# Reshaping a minibinder for translation initiation factor 6

The target is archaeal translation initiation factor 6.

Target sequence: MNLNKIPYIGIFALATDDYLIVPQRFGKIPKKQILGTMDVKIVPSEISQSPLIGILSAGNKSGLVVPDLIESGEKELEEKLSIRVARVPGKYTALGNQVLANDNGAIVSPNLPDKAVKIVEKTLNVQAERGTIAGLKSVGSAGVATNKGVLLHPDASKEELGKVEEALGVQGDIGTALGGVKYVGACMVANSLGVLTGESTTGPELGRIESSLGFV

Starting binder sequence: SRMEELLELLAEAEDNPELQNIIIEVIQVVSDIYEEDTSDEEIREEFIAMLRQLQSKAEKFLEEVDEDEKKVRRIARRLLDQIKAVLAELEAQ

Co-folded model of the target and the binder:
């Protein structure tokens, strides 16, 4: 499935068990297929006039963090989602890449200063730990997490996977999507009910995604 | 693909927020190009202008970064290659 012509669903959208944020500028999206897969409230929005929802934001059922930019959209998102939305100050604006979270916990980039980590913890109502995945500080692009499982970049170490599993309270595995793309967080959005990934994701990749995220 | 390369550059630029922000702007423009009809000359010229501004921003970044920052410089050069490739594609239409 594609939300638009570009198969990297995870850079454009953000999913939880309660909502899916999609770019306002996307025209018709396959709403029936999305609702059948994820059973979420679909919320059109943009952050600082950008369609890059998945790169710029991180969230769970309790809240959403957005970068501290002009027209970040936090007030509109609070109204549409009825959750806490907080602006995170600092020079790192790609919060979706900086944070890998579910409703139980978060792994965050070592580059996030303590003040930013405290805002993430308060807003998402979780404890956060700094860590890497495959040696990458971009933990949100290197992984995808739900309340049932986690899928990580294929070069993630066993130690990194174990830390993510402990922090998020789930089990998982490594894999790829879109015919070998390692940045699985950029390739898909997922929740406890399902996953949306591009059509070029192969059958073997889908099998690994489904087992890692706890669907099979 | 071009988006996969840009995403890799963004991950590799993990310690340089200024470079990350340039890469994010390029990703945004590339994503918008895929959603628009670039056979329309006005739309195409607007994207060319945006990419030329981003090219200049990346070139200025590369001029200002320390010569000893070899990884950061390599990422910036690869970003410039991607910007130039998209410009060439748009200008050939």
């Amino acid at each position: 499935m594609n939300l638009n012509k570009i198969p990297y669903i995870g850079i454009f959208a953000l999913a939880t068990d309660d909502y899916l944020i999609v770019p306002q500028r996307f025209g018709k999206i396959p709403k029936k297929q999305i609702l059948g897969t994820m059973d979420v409230k679909i919320v059109p929005s943009e952050i600082s006039q950008s369609p890059l929802i998945g790169i710029l934001s991180a969230g769970n059922k309790s809240g959403l963090v957005v970068p501290d930019l002009i027209e970040s959209g936090e007030k509109e998102l609070e109204e549409k989602l009825s959750i806490r939305v907080a602006r995170v100050p600092g020079k790192y604006t790609a919060l979706g890449n900086q944070v890998l979270a579910n409703d139980n916990g978060a792994i965050v980039s070592p580059n996030l200063p303590d003040k930013a980590v405290k805002i993430v913890e308060k807003t998402l109502n979780v404890q956060a730990e700094r860590g890497t995945i495959a040696g990458l500080k971009s933990v949100g692009s290197a992984g995808v997490a739900t309340n049932k499982g986690v899928l990580l970049h294929p070069d993630a170490s066993k130690e990194e996977l174990g830390k993510v599993e402990e922090a998020l309270g789930v089990q998982g595995d490594i894999g790829t999507a879109l015919g070998g793309v390692k940045y699985v967080g950029a390739c898909m959005v997922a929740n406890s009910l399902g996953v949306l990934t591009g059509e070029s994701t192969t059958g073997p990749e889908l099998g690994r995604i489904e087992s890692s995220l706890g669907f099979v | 693909s071009r988006m996969e390369e840009l995403l890799e550059l963004l991950a590799e630029a993990e310690d340089n927020p200024e470079l990350q922000n340039i890469i994010i702007e390029v990703i945004q423009v590339v994503s918008d190009i895929y959603e628009e009809d670039t056979s329309d000359e006005e739309i195409r010229e607007e994207f060319i202008a945006m990419l030329r501004q981003l090219q200049s921003k990346a070139e200025k970044f590369l001029e200002e970064v320390d010569e000893d920052e070899k990884k950061v410089r390599r990422i910036a050069r690869r970003l410039l290659d991607q910007i130039k490739a998209v410009l060439a594609e748009l200008e050939a239409q």

Every structure described here, and every verdict on whether a change strengthens or weakens binding, comes from computation rather than measurement.

## Round 1: A11->V

Changing A11->V in the binder's first helix gives higher predicted affinity. Alanine rests against target Y183 alone, whereas valine also reaches L136 and S138. The two extra methyl groups probably fill spare room, outweighing a lost contact between binder Q20 and target Y92. This design becomes the reference, the best so far and the basis for further changes.

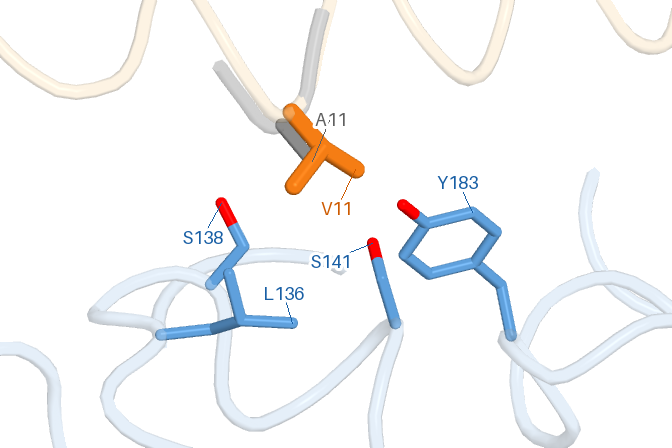
A11->V, with the old side chain gray, the new one orange, and target L136, S138, S141 and Y183 blue. In every panel, a dashed line is a polar contact in that particular model; the discussion ignores those that don't recur across predictions.

## Round 2: P17->M

With P17->M in the second helix, predicted affinity is far lower, and the reference stands. Proline lies against target K91 and Y92, but the methionine variant cannot be placed reliably. A compact, rigid ring may suit this spot better than a long, flexible chain.

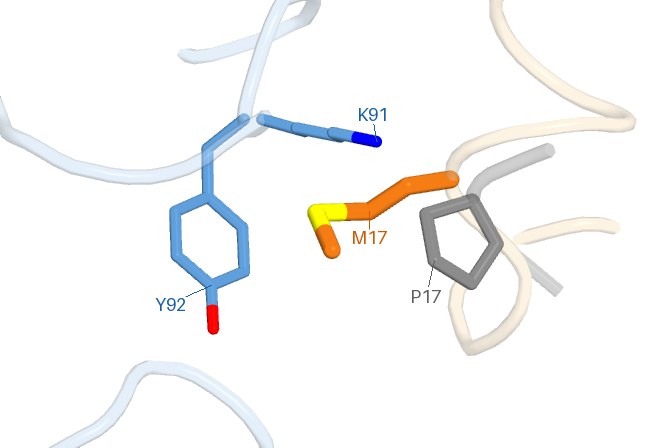
P17->M beside target K91 and Y92.

## Round 3: L10->P

L10->P, in the first helix, lowers predicted affinity sharply. Leucine makes a nonpolar contact with target I55, and the variant has no dependable bound model. Proline lacks the amide hydrogen needed for helical hydrogen bonding, so it probably distorts the helix. L10 stays.

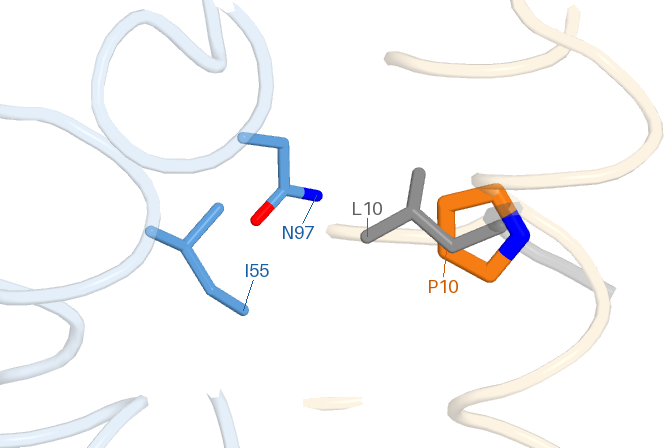
L10->P laid onto the earlier design's pose, near target I55 and N97.

## Round 4: M3->S

Predicted affinity is lower after M3->S, early in the first helix. Methionine spans target I6, Y8 and I11, while serine reaches only Y8. The lost nonpolar coverage is the likely cost, which a new contact between binder I24 and target I55 does not offset. M3 is retained.

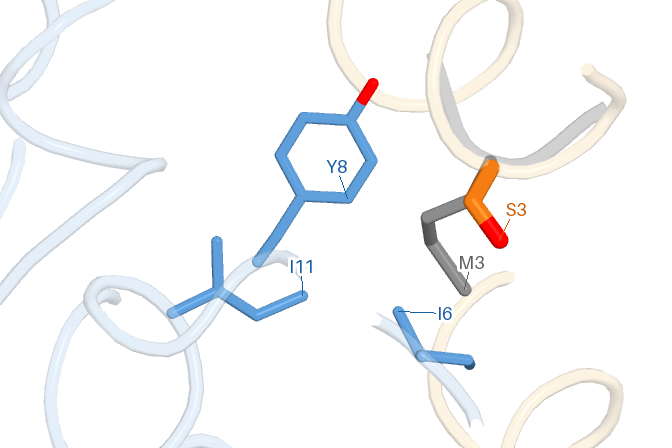
M3->S with target I6, Y8 and I11.

## Round 5: E14->I

The change E14->I, in the loop between the first two helices, leaves predicted affinity far lower. Isoleucine keeps the main-chain hydrogen bond to target N111 and touches Q98, K137 and S138, but it cannot reproduce glutamate's hydrogen bond to the K137 backbone. Added packing seems a poor substitute for that polar link, and the change is dropped.

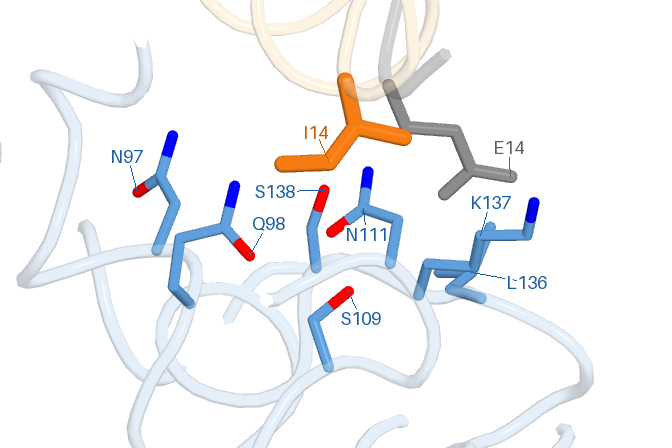
E14->I among target Q98, N111, K137 and S138.

## Round 6: N21->Q, I24->L and Y34->N

Together, N21->Q, I24->L and Y34->N in the second helix give much lower predicted affinity, and none is kept. In the reference, binder N21 hydrogen-bonds to target T93, binder I24 grazes target L52, I55, T93 and A94, and binder Y34 leans on target I6. The variant yields no trustworthy arrangement, so the loss cannot be traced to any one change.

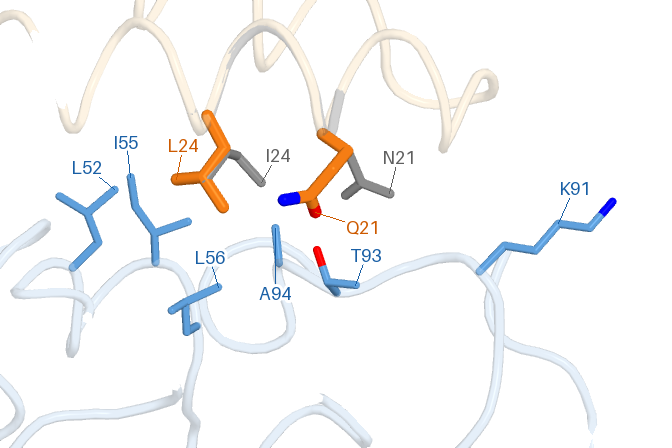
I24->L and N21->Q laid onto the earlier design's pose, near target L52, I55, T93 and A94.

## Round 7: E4->M

E4->M in the first helix lowers predicted affinity. Glutamate only brushes target Y8 and V181, whereas methionine settles against both and against Y183. These fuller contacts do not explain the decline. The reference keeps E4.

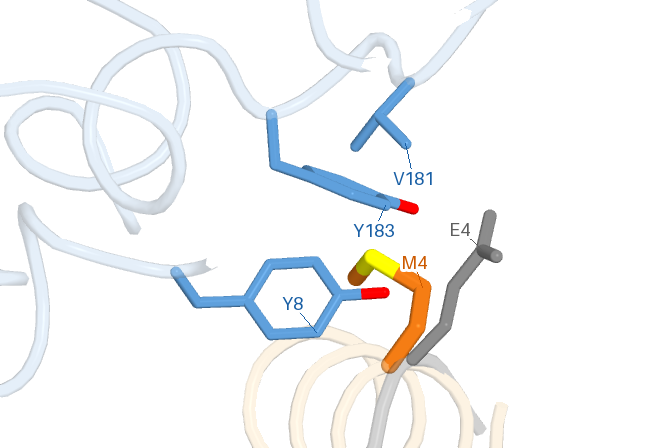
E4->M next to target Y8, V181 and Y183.

## Round 8: E8->M, E14->A and N21->E

Combining E8->M, E14->A and N21->E results in lower predicted affinity. In the first helix, M8 gives up glutamate's contact with target Y183 and scarcely meets Y8. In the loop, A14 touches target Y183 but loses the hydrogen bonds to N111 and K137. In the second helix, E21 lies against target Y92 and T93, bonding to both the side chain and backbone of T93.

The whole binder also shifts, with its M3 leaving target I6 and Y8 and its V11 trading target L136 for Y8. Loss of the loop's anchoring may contribute, though no change is isolated. All three are discarded.

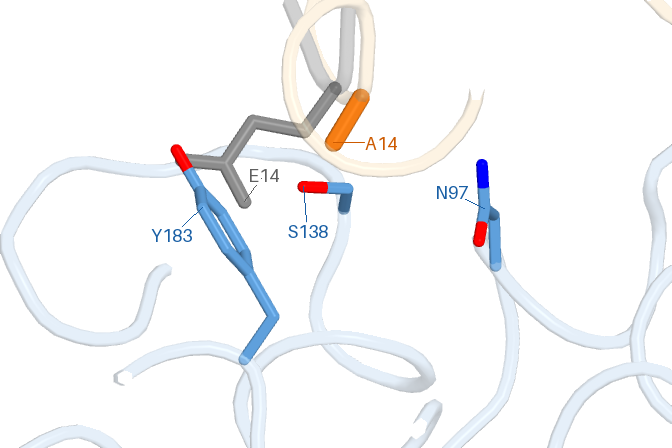
E14->A, with the old binder laid onto the new pose, near target N97, S138 and Y183.

## Round 9: I27->Y

Predicted affinity falls steeply with I27->Y in the second helix. Isoleucine sits against target L52, and no convincing complex emerges with tyrosine. The larger, polar-tipped ring may not fit this nonpolar patch. I27 remains.

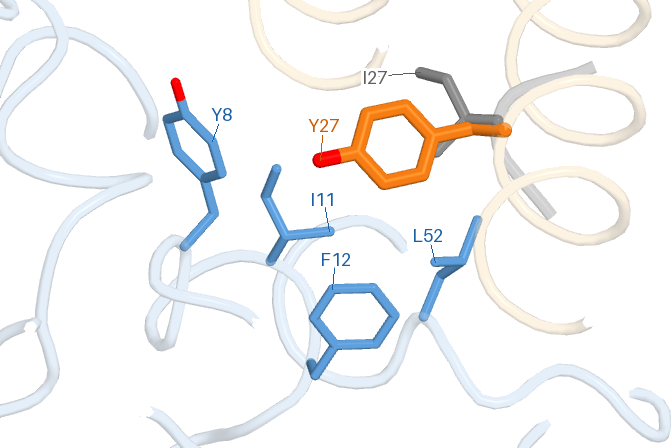
I27->Y with target Y8, I11, F12 and L52.

## Round 10: E4->D, L7->Y and N21->G

The set E4->D, L7->Y and N21->G has lower predicted affinity than the reference. In the first helix, D4 touches and hydrogen-bonds to target Y8. Binder L7 contacts target Y8 and I11, while its replacement reaches I11, I55, S141, Y183 and A186 and hydrogen-bonds to N97 and S141.

Binder G21, however, loses the bond to target T93 and makes no lasting contact. Glycine also tends to destabilize helices, making it a plausible source of the loss, but this round cannot separate the three changes. The set is not adopted.

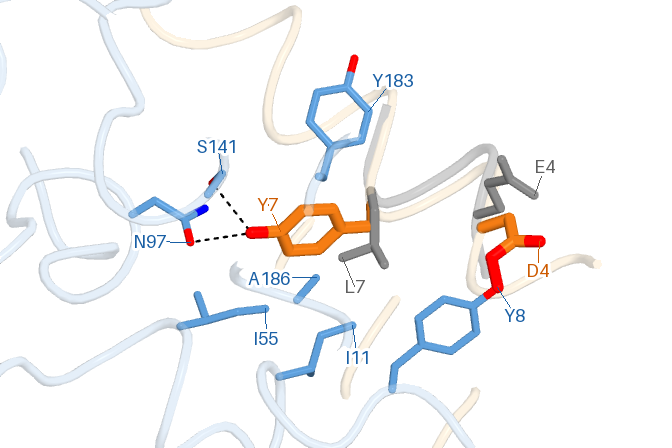
L7->Y and E4->D with target Y8, I11, I55, N97, S141, Y183 and A186.

## Round 11: E14->L

With E14->L in the loop, predicted affinity is far lower. The variant has no reliable placement from which to read contacts. Like isoleucine, leucine cannot make glutamate's side-chain bond to the backbone of target K137, which supports a polar role for this position. E14 stays.

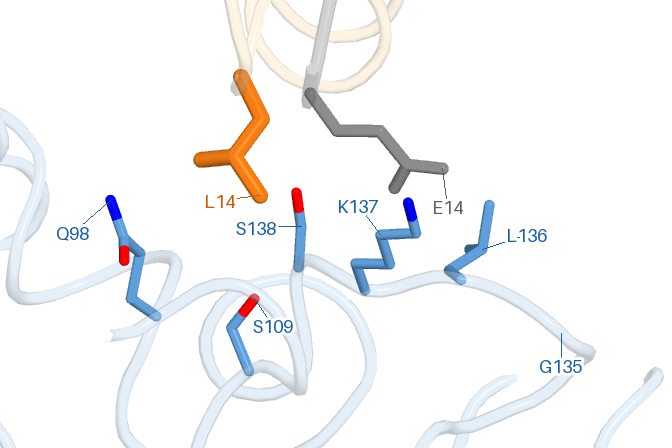
E14->L near target Q98, L136, K137 and S138.

## Round 12: E14->Q, Y34->E and E35->V

Making E14->Q, Y34->E and E35->V at once lowers predicted affinity, and the binder docks differently. Its Q14 meets target P7 instead of N111 and K137. Late in the second helix, E34 loses tyrosine's contact with target I6, while V35 lies against target L69, T93 and A94 in place of glutamate's partners, N4 and K5. So broad a rearrangement obscures the individual effects. The reference is unchanged.

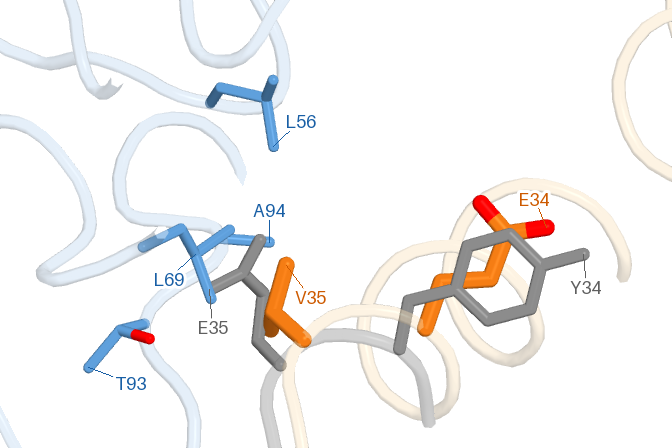
E35->V and Y34->E, with the old binder laid onto the new pose, near target L56, L69, T93 and A94.

## Round 13: E35->L

On its own, E35->L makes predicted affinity much lower. Glutamate hydrogen-bonds to target N4 and the K5 backbone, whereas leucine touches N4, R25 and F26 without either bond. Binder M3 also loses target I6. Exchanging polar links for nonpolar contact again appears costly, and E35 is retained.

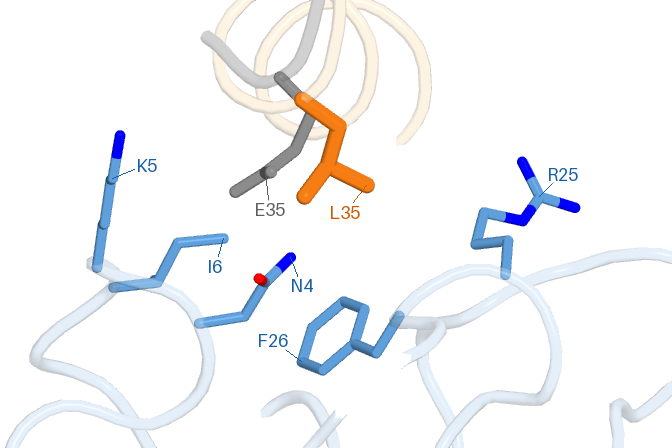
E35->L beside target N4, K5, I6, R25 and F26.

## Round 14: L7->Y

Predicted affinity is higher with L7->Y alone. Tyrosine gives up leucine's contact with target Y8, keeps I11, and adds I55, N97, S141, Y183 and A186, with hydrogen bonds to N97 and S141. The site seems to suit a ring that covers nonpolar surface while delivering a hydroxyl to polar partners.

Elsewhere, binder E4 and I24 gain contacts with target Y8 and I55, respectively. Target S138 loses binder V11 but gains a backbone hydrogen bond with binder E14. This design becomes the reference, and it suggests that the loss in round 10 comes from E4->D, N21->G or both.

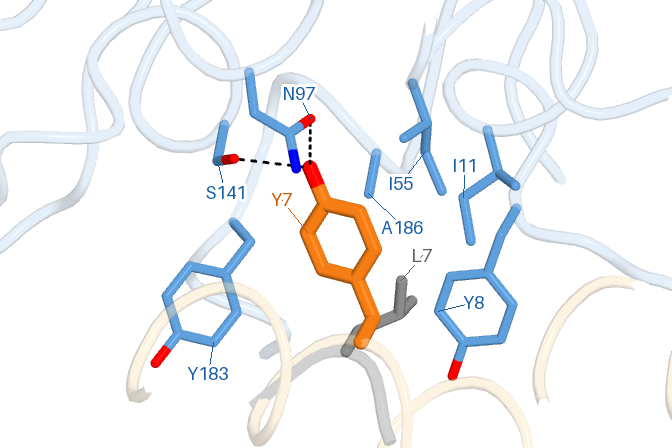
L7->Y among target Y8, I11, I55, N97, S141, Y183 and A186.

## Round 15: S1->D, S31->T and Y34->E

Together, S1->D, S31->T and Y34->E give higher predicted affinity. At the binder's N terminus, D1 preserves serine's hydrogen bond to target Y8 and also rests against that residue. In the second helix, T31 keeps target F12 and adds F26, plausibly through its extra methyl group. Binder E34 has no steady partner in place of target I6, and binder I27 loses a contact with target I55.

The added aromatic contacts may account for the gain, but no single change can be credited. All three enter the reference.

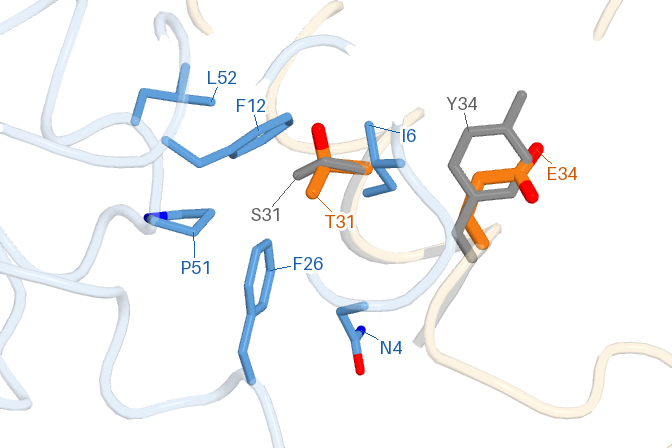
S31->T and Y34->E with target N4, I6, F12, F26, P51 and L52.

## The resulting design

The best design carries S1->D, L7->Y, A11->V, S31->T and Y34->E. Its predicted affinity is far higher than that of the starting binder, and its interface is modelled with confidence.

Final sequence: DRMEELYELLVEAEDNPELQNIIIEVIQVVTDIEEEDTSDEEIREEFIAMLRQLQSKAEKFLEEVDEDEKKVRRIARRLLDQIKAVLAELEAQ

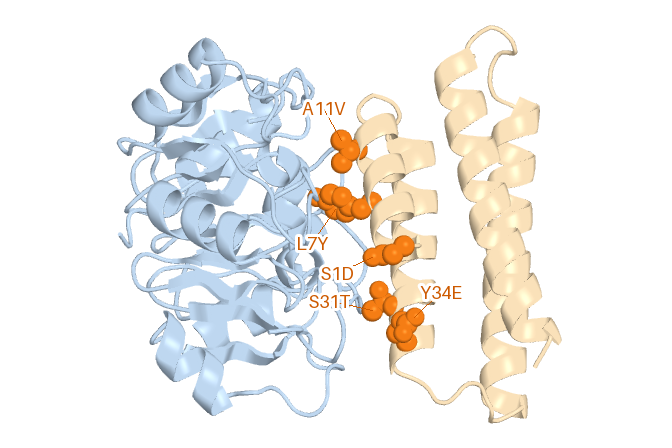
The whole final complex, with the target pale blue, the binder pale orange and the side chains that differ from the start as orange spheres.

## What this target wants from a binder

Along the binder's first helix, the predictions favor well-fitted, largely nonpolar side chains. The clearest cases are tyrosine at 7, which combines broad packing with hydrogen bonds to target N97 and S141, and valine at 11, against target L136 and Y183. Methionine at 3 covers target Y8 and I11, and leucine at 10 meets target I55.

In the loop, they favor glutamate at 14, bonded to the backbone of target K137 and S138. Binder D15, never varied, adds a hydrogen bond to target N111 and a salt bridge to K137.

Along the second helix, they favor proline at 17 against target K91 and Y92, and isoleucine at 27 against target L52. Glutamate is preferred to leucine at 35, although in the final model it only touches target F26. Binder N21, bonded to target T93, and binder T31, against target F12 and F26, are supported only by combined changes. Binder Q28 and D32 supply untested polar links to target S50 and R25, respectively.

The predictions disfavor proline at 10, serine at 3, methionine at 4 or 17, tyrosine at 27, and bulky aliphatic replacements for the glutamates at 14 and 35. Extra contact alone does not ensure higher predicted affinity, particularly when it costs a hydrogen bond.